# Editing a nanobody against a bacterial DUF4304 protein

The surface this nanobody covers is a largely helical face of a bacterial DUF4304 domain-containing protein, where hydrophobic side chains lie among polar and charged ones. All structures and outcomes described here come from model predictions, and none from experiment.

Target sequence: MSESRDKMIEALRRVVVPTLRDMRFTGSFPHFRRIRDIQIDLLTFQFNRWGGSFVTEVAFCEPTGWTDRLGRHVPPQQVRVHDITPKQRLRLGSHPPTQADHWFRFEPESDAVYDDAALETLSLLRSQAEDFWRTHKPTMVSDPSWPH

Starting nanobody: QVQLVESGGGLVQAGGSLRLSCAASGRTFSDYAFGWFRQAQGKEREFVATIVVGYGLTYYTNSVKGRFTISRDDATNTVYLQMNSLKPEDTAIYYCAAVPFTRLGRIREPGGYAYWGQGTQVTVSS

Residues are numbered sequentially along each chain, rather than by an antibody scheme. The binder reaches the target with its CDR2 and CDR3 loops. Each candidate is made from the current lead, the best design so far, and compared with it.

## 1. L104A

In the binder's CDR3, L104 rests against target L119. What happens when it shrinks to alanine?

Predicted affinity decreases, and the starting design remains the current lead. The candidate has no reliable pose, so its contacts cannot be read. A lone methyl group probably covers too little of the target's leucine.

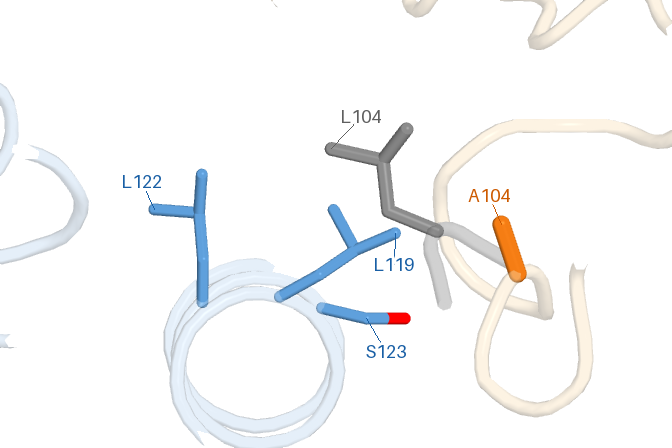
L104A beside target L119, L122 and S123, with the old side chain in gray, the new one in orange and target residues in blue. Here and below, any dashes link polar atoms that lie close in one sampled model; some don't hold up in repeat predictions, and the text doesn't count them.

## 2. L57Y

Binder L57, in CDR2, makes a hydrophobic contact with target V15. How does tyrosine fare here?

The edit is expected to hurt badly and is dropped. The binder cannot be placed with confidence. A long, rigid ring may not fit the space that leucine occupies.

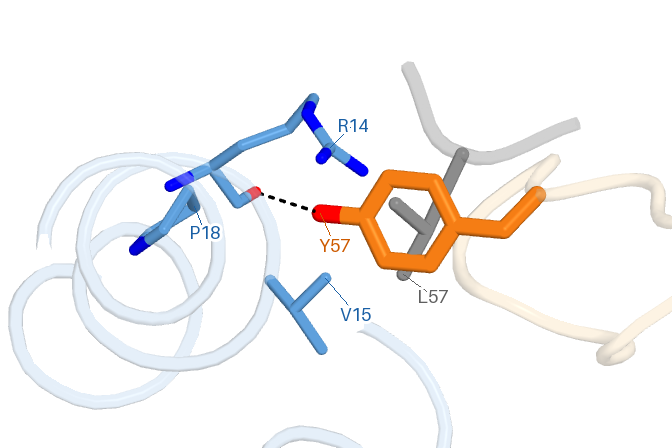
L57Y with target R14, V15 and P18.

## 3. L104I

Isoleucine matches leucine in size but branches nearer the backbone. What does it do in place of binder L104, which lies on target L119?

It brings a predicted gain, and this candidate becomes the current lead. I104 still meets L119. Binder F101 now touches target S123, and binder I107 forms a backbone hydrogen bond to target D116, although binder L57 loses contact with V15. The new shape may seat CDR3 better against the helix.

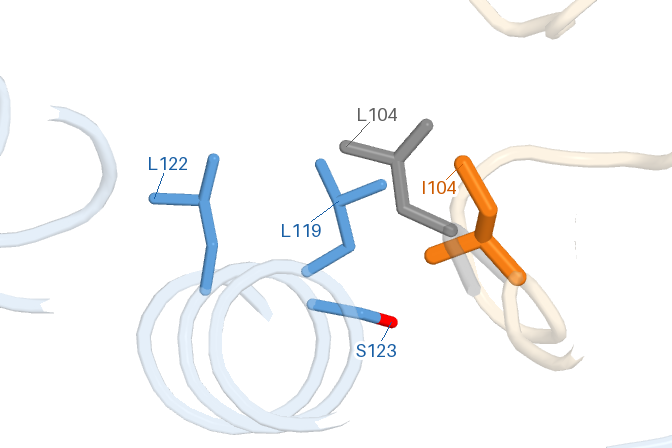
L104I with target L119, L122 and S123.

## 4. R103N and G112A

In the current lead's CDR3, R103 forms a salt bridge with target D143 and leans on target W146, while binder G112 has no lasting target contact. What follows from changing them to asparagine and alanine, respectively?

Predicted affinity increases, and both edits are carried forward. N103 only grazes target H148, and binder A112 stays off the target. The pose moves, giving up binder V99's contact with W146 and the backbone hydrogen bonds from binder F101 and I107. In exchange, binder Y55 meets target T19, I104 reaches target S123, and R108 pairs with target D116. The fit on the helices may outweigh the lost salt bridge, but this candidate cannot separate the two edits.

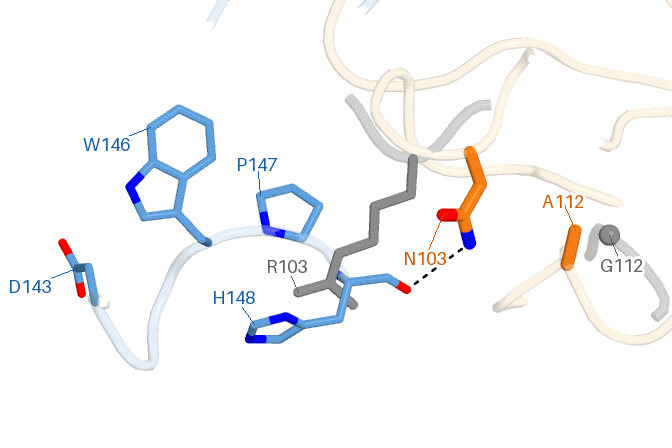
R103N and G112A, with target D143, W146, P147 and H148.

## 5. N103R

Binder N103 makes only a glancing contact with target H148. What if arginine returns while binder A112 stays?

The result is a predicted loss, so N103 is kept. Arginine merely brushes target D143, without restoring the salt bridge. The binder shifts, and its F101 gains a backbone hydrogen bond to target S123 while its I104 leaves that residue. This isolates a preference for asparagine, perhaps because it lets the loop settle on the helix. The contribution of binder A112 remains unknown.

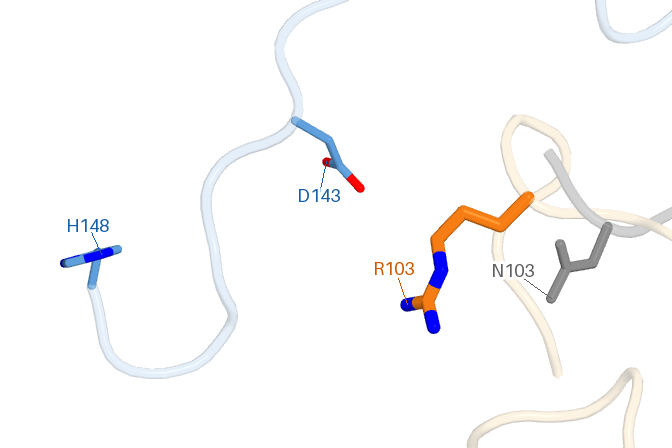
N103R with target D143 and H148.

## 6. I104L

Binder I104 now lies across target L119, L122 and S123. How does leucine compare in this setting?

Going back is expected to hurt, and I104 stays. L104 keeps the L119 contact, and both it and binder F101 form backbone hydrogen bonds to S123. However, neither remains nestled against L122 or S123. Isoleucine's shape seems to support broader packing, which these bonds do not replace.

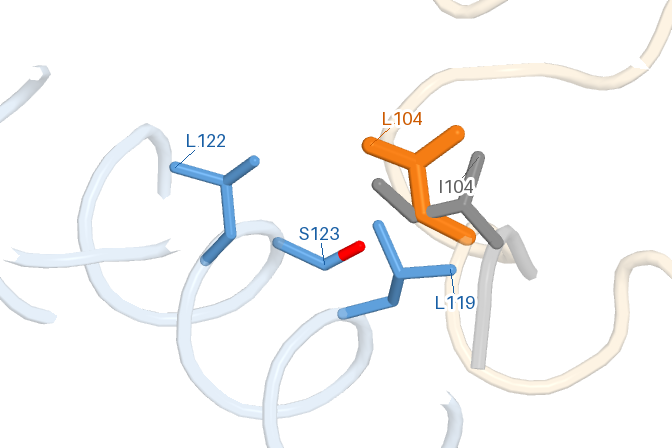
I104L with target L119, L122 and S123.

## 7. I104V and R108M

Binder I104 covers target L119, L122 and S123, while binder R108 touches target A112 and forms a salt bridge with D116. What comes of placing valine at 104 and methionine at 108?

Predicted affinity decreases sharply, and neither edit is kept. No dependable pose emerges. Valine offers less hydrophobic surface, and methionine offers neither a charge nor a hydrogen bond donor to the acidic patch. Either edit, or both, could be responsible.

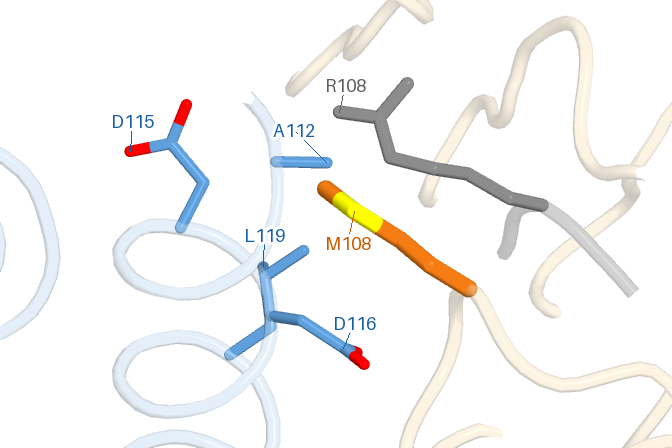
R108M with target A112, D115, D116 and L119.

## 8. G105I

In CDR3, binder G105 just skims target D116, L119 and E120. What does adding an isoleucine side chain do?

It produces a large predicted loss, leaving the current lead in place. I105 presses against E120 and the pose changes. Binder V52, F101 and R108 pick up contacts, but Y55 leaves target T19 and I104 leaves target S123. Bulk this close to the helix probably pushes the loop out of position.

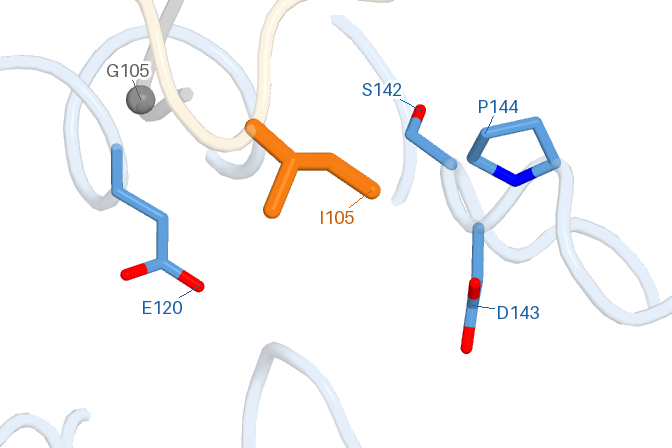
G105I with target E120, S142, D143 and P144, the old binder overlaid on the new pose.

## 9. Y55V

From CDR2, binder Y55 spans target T19, L122 and R126 and forms a hydrogen bond to R126. How does valine perform there?

This edit is expected to hurt greatly, so Y55 is retained. Valine hardly reaches any of the three. The binder moves, and although its T102 gains a backbone hydrogen bond to target S123, its F101 and I104 no longer lie against that serine. I104 also leaves target L119. Tyrosine's long ring appears to brace the wider interface.

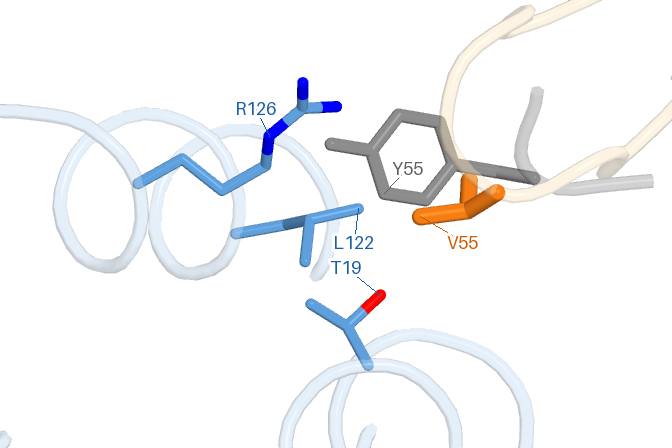
Y55V with target T19, L122 and R126.

## 10. P100I

Binder P100, in CDR3, has no persistent contact with the target. What is the effect of isoleucine here?

Predicted affinity decreases, and proline stays. I100 makes no regular contact either, but the pose shifts. Binder V52 and F101 move onto target L119, while I104 loses L119 and S123, and R108 loses target A112. Proline restricts the backbone, so it may hold the loop in a useful shape.

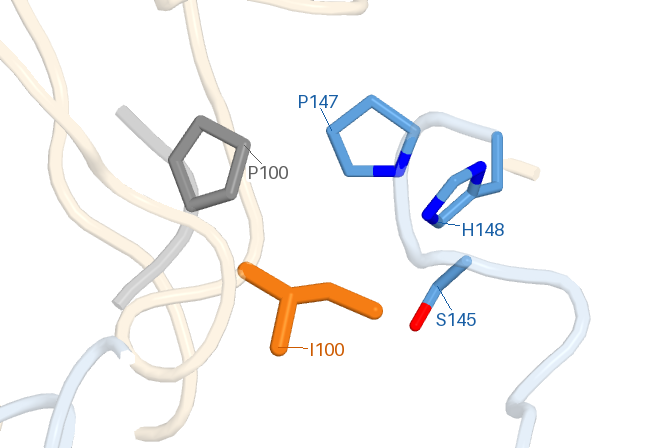
P100I with target S145, P147 and H148.

## 11. L57I

Binder L57 sits against target V15 in the current lead. What happens with its isomer, isoleucine?

A large predicted loss rules the edit out, and the pose becomes uncertain. Together with the tyrosine result, this suggests that the site needs leucine's particular shape as well as its hydrophobicity.

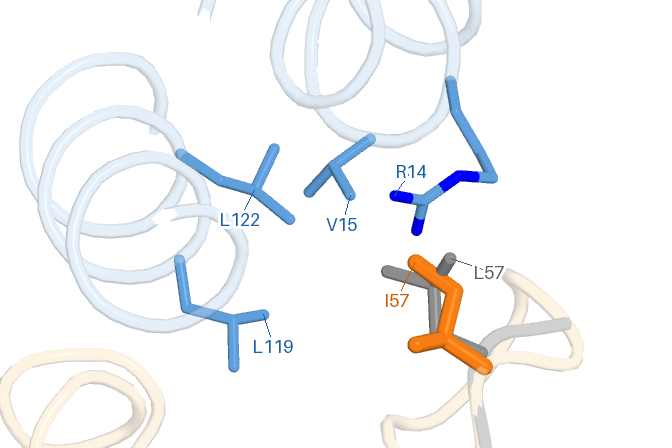
L57I with target R14, V15, L119 and L122.

## 12. G105N

Binder G105 lies at the very edge of contact with target D116, L119 and E120. How does polar asparagine fare among them?

Asparagine is expected to hurt, and glycine remains. N105 finds no stable partner. In the altered pose, binder F101 and T102 form backbone hydrogen bonds to target S123, while I104 loses its contact there. With both a polar and a hydrophobic replacement disfavored, the loop probably depends on glycine's small size or backbone freedom.

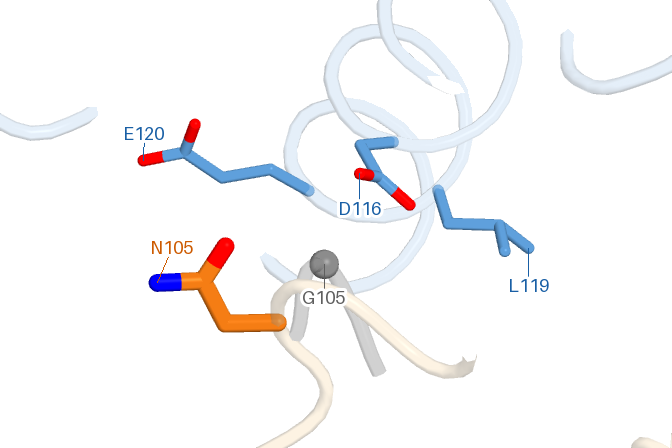
G105N with target D116, L119 and E120.

## 13. G54S and N103R

Binder G54, in CDR2, has no consistent target contact, and binder N103 lightly touches target H148. What do serine at 54 and arginine at 103 do together?

The pair gives a large predicted loss and is discarded. S54 stays clear of the target, and R103 only grazes target S123. The binder shifts, with new contacts from its V52, F101 and T102, but its I104 again leaves S123. Arginine alone gave a smaller predicted loss, so serine may add to the cost, though no direct contact explains how.

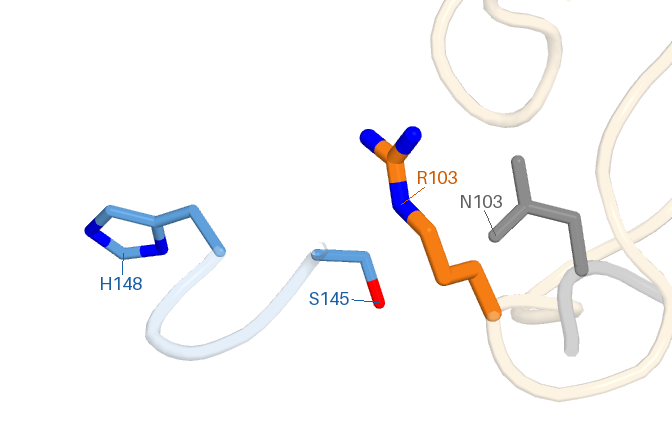
N103R with target S145 and H148.

## 14. Y59L

The ring of binder Y59, in CDR2, lies against target D115 and L119. What if leucine takes its place?

Predicted affinity decreases steeply, so Y59 stays. The complex has no trustworthy arrangement. Leucine lacks tyrosine's reach, flat face and polar tip, which plausibly suit a site where an acidic and a hydrophobic residue meet.

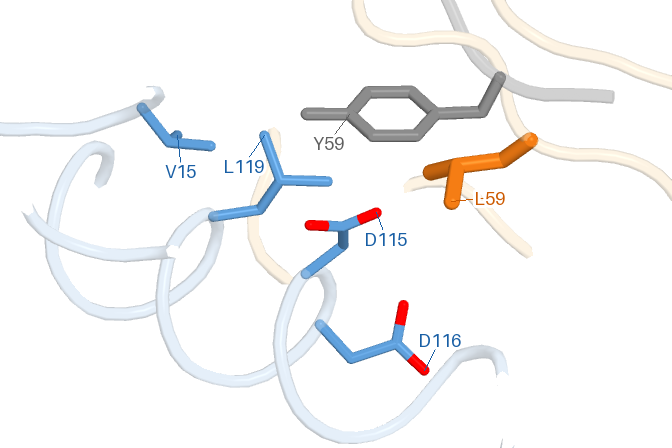
Y59L with target V15, D115, D116 and L119.

## 15. F101H

In CDR3, binder F101 fits against target L122, S123 and R126. How does histidine's ring compare?

Histidine is expected to hurt substantially and is not kept. H101 forms a backbone hydrogen bond to S123 but loses phenylalanine's packing. As the pose moves, binder Y59 and T102 gain hydrogen bonds, while I104 slips off S123. The smaller, more polar ring likely makes a poor cover for L122 and the carbon chain of R126.

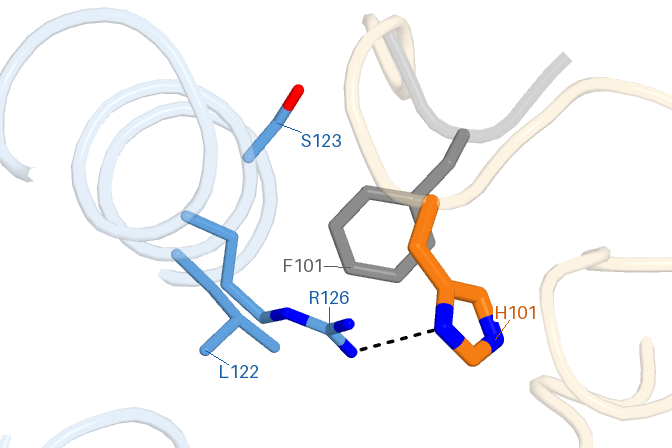
F101H with target L122, S123 and R126.

## 16. I107E

Binder I107, also in CDR3, contacts target L119. What does glutamate do at this position?

The outcome is a large predicted loss, and the current lead stands. The binder's placement is unresolved. Glutamate probably both weakens the hydrophobic cover over L119 and brings a negative charge close to target D116.

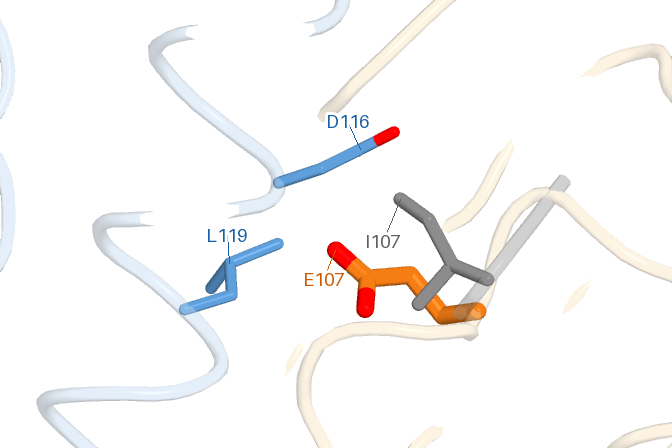
I107E with target D116 and L119, the variant overlaid on the earlier design's pose.

## 17. R108Y

Binder R108 rests on target A112 and forms a salt bridge with target D116. What happens when tyrosine replaces it?

Predicted affinity increases, making this candidate the current lead. Y108 keeps the contact with target A112, lies against target D115 and forms a hydrogen bond to it. The salt bridge is gone, as is the hydrogen bond from binder Y55 to target R126. A ring with a hydroxyl may fit this patch more closely than a flexible arginine, whose exposed salt bridge must compete with water.

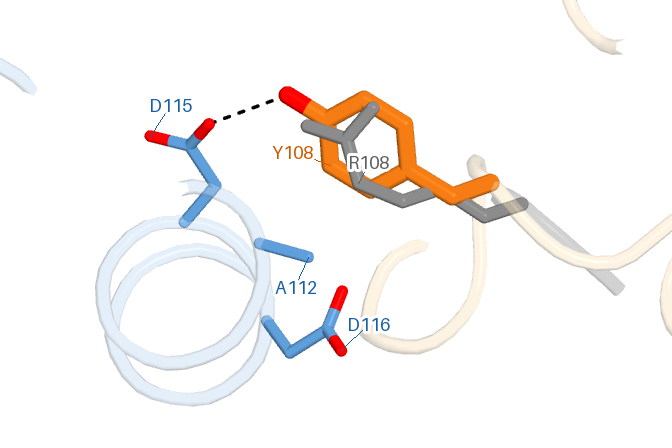
R108Y with target A112, D115 and D116.

## The final design

The best design overall is candidate 17, carrying R103N, L104I, R108Y and G112A. It shows a large predicted gain over the start, and its interface is modelled with confidence.

Final sequence: QVQLVESGGGLVQAGGSLRLSCAASGRTFSDYAFGWFRQAQGKEREFVATIVVGYGLTYYTNSVKGRFTISRDDATNTVYLQMNSLKPEDTAIYYCAAVPFTNIGRIYEPGAYAYWGQGTQVTVSS

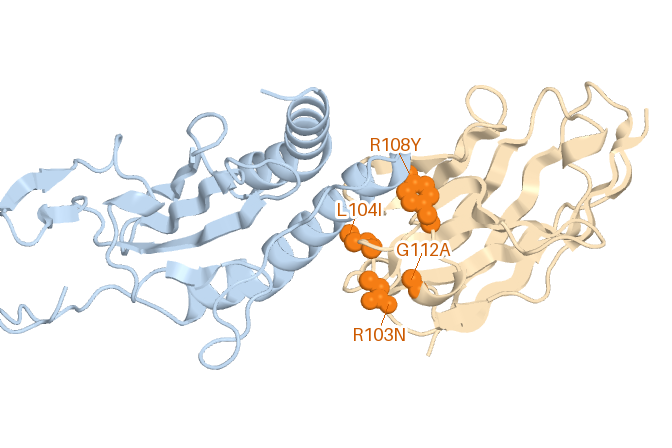
The final complex, with the target in pale blue, the binder in pale orange and side chains that differ from the start as orange spheres.

## What this target wants from a binder

The predictions favor well-fitted hydrophobic cover over target L119, L122 and S123. Binder I104 and I107 meet L119, while F101 spans L122, S123 and R126. Shape matters as much as size: isoleucine is preferred at binder position 104, but leucine at 57, opposite target V15.

Where the surface mixes polar and nonpolar groups, the predictions favor tyrosine. Binder Y55 bridges target T19, L122 and R126, Y59 covers D115 and L119, and Y108 lies on A112 and D115. Binder P100, G105 and N103 are also preferred to their tested replacements, probably because they help position CDR3.

The predictions argue against smaller side chains at the main hydrophobic contacts, bulk at binder position 105 and negative charge at 107. Binder E109 still lies near the like-charged target D116, a possible liability that no candidate tests. Salt bridges and extra hydrogen bonds are poor guides on their own here: many predicted losses add a backbone hydrogen bond to target S123 while pulling binder I104 away from it.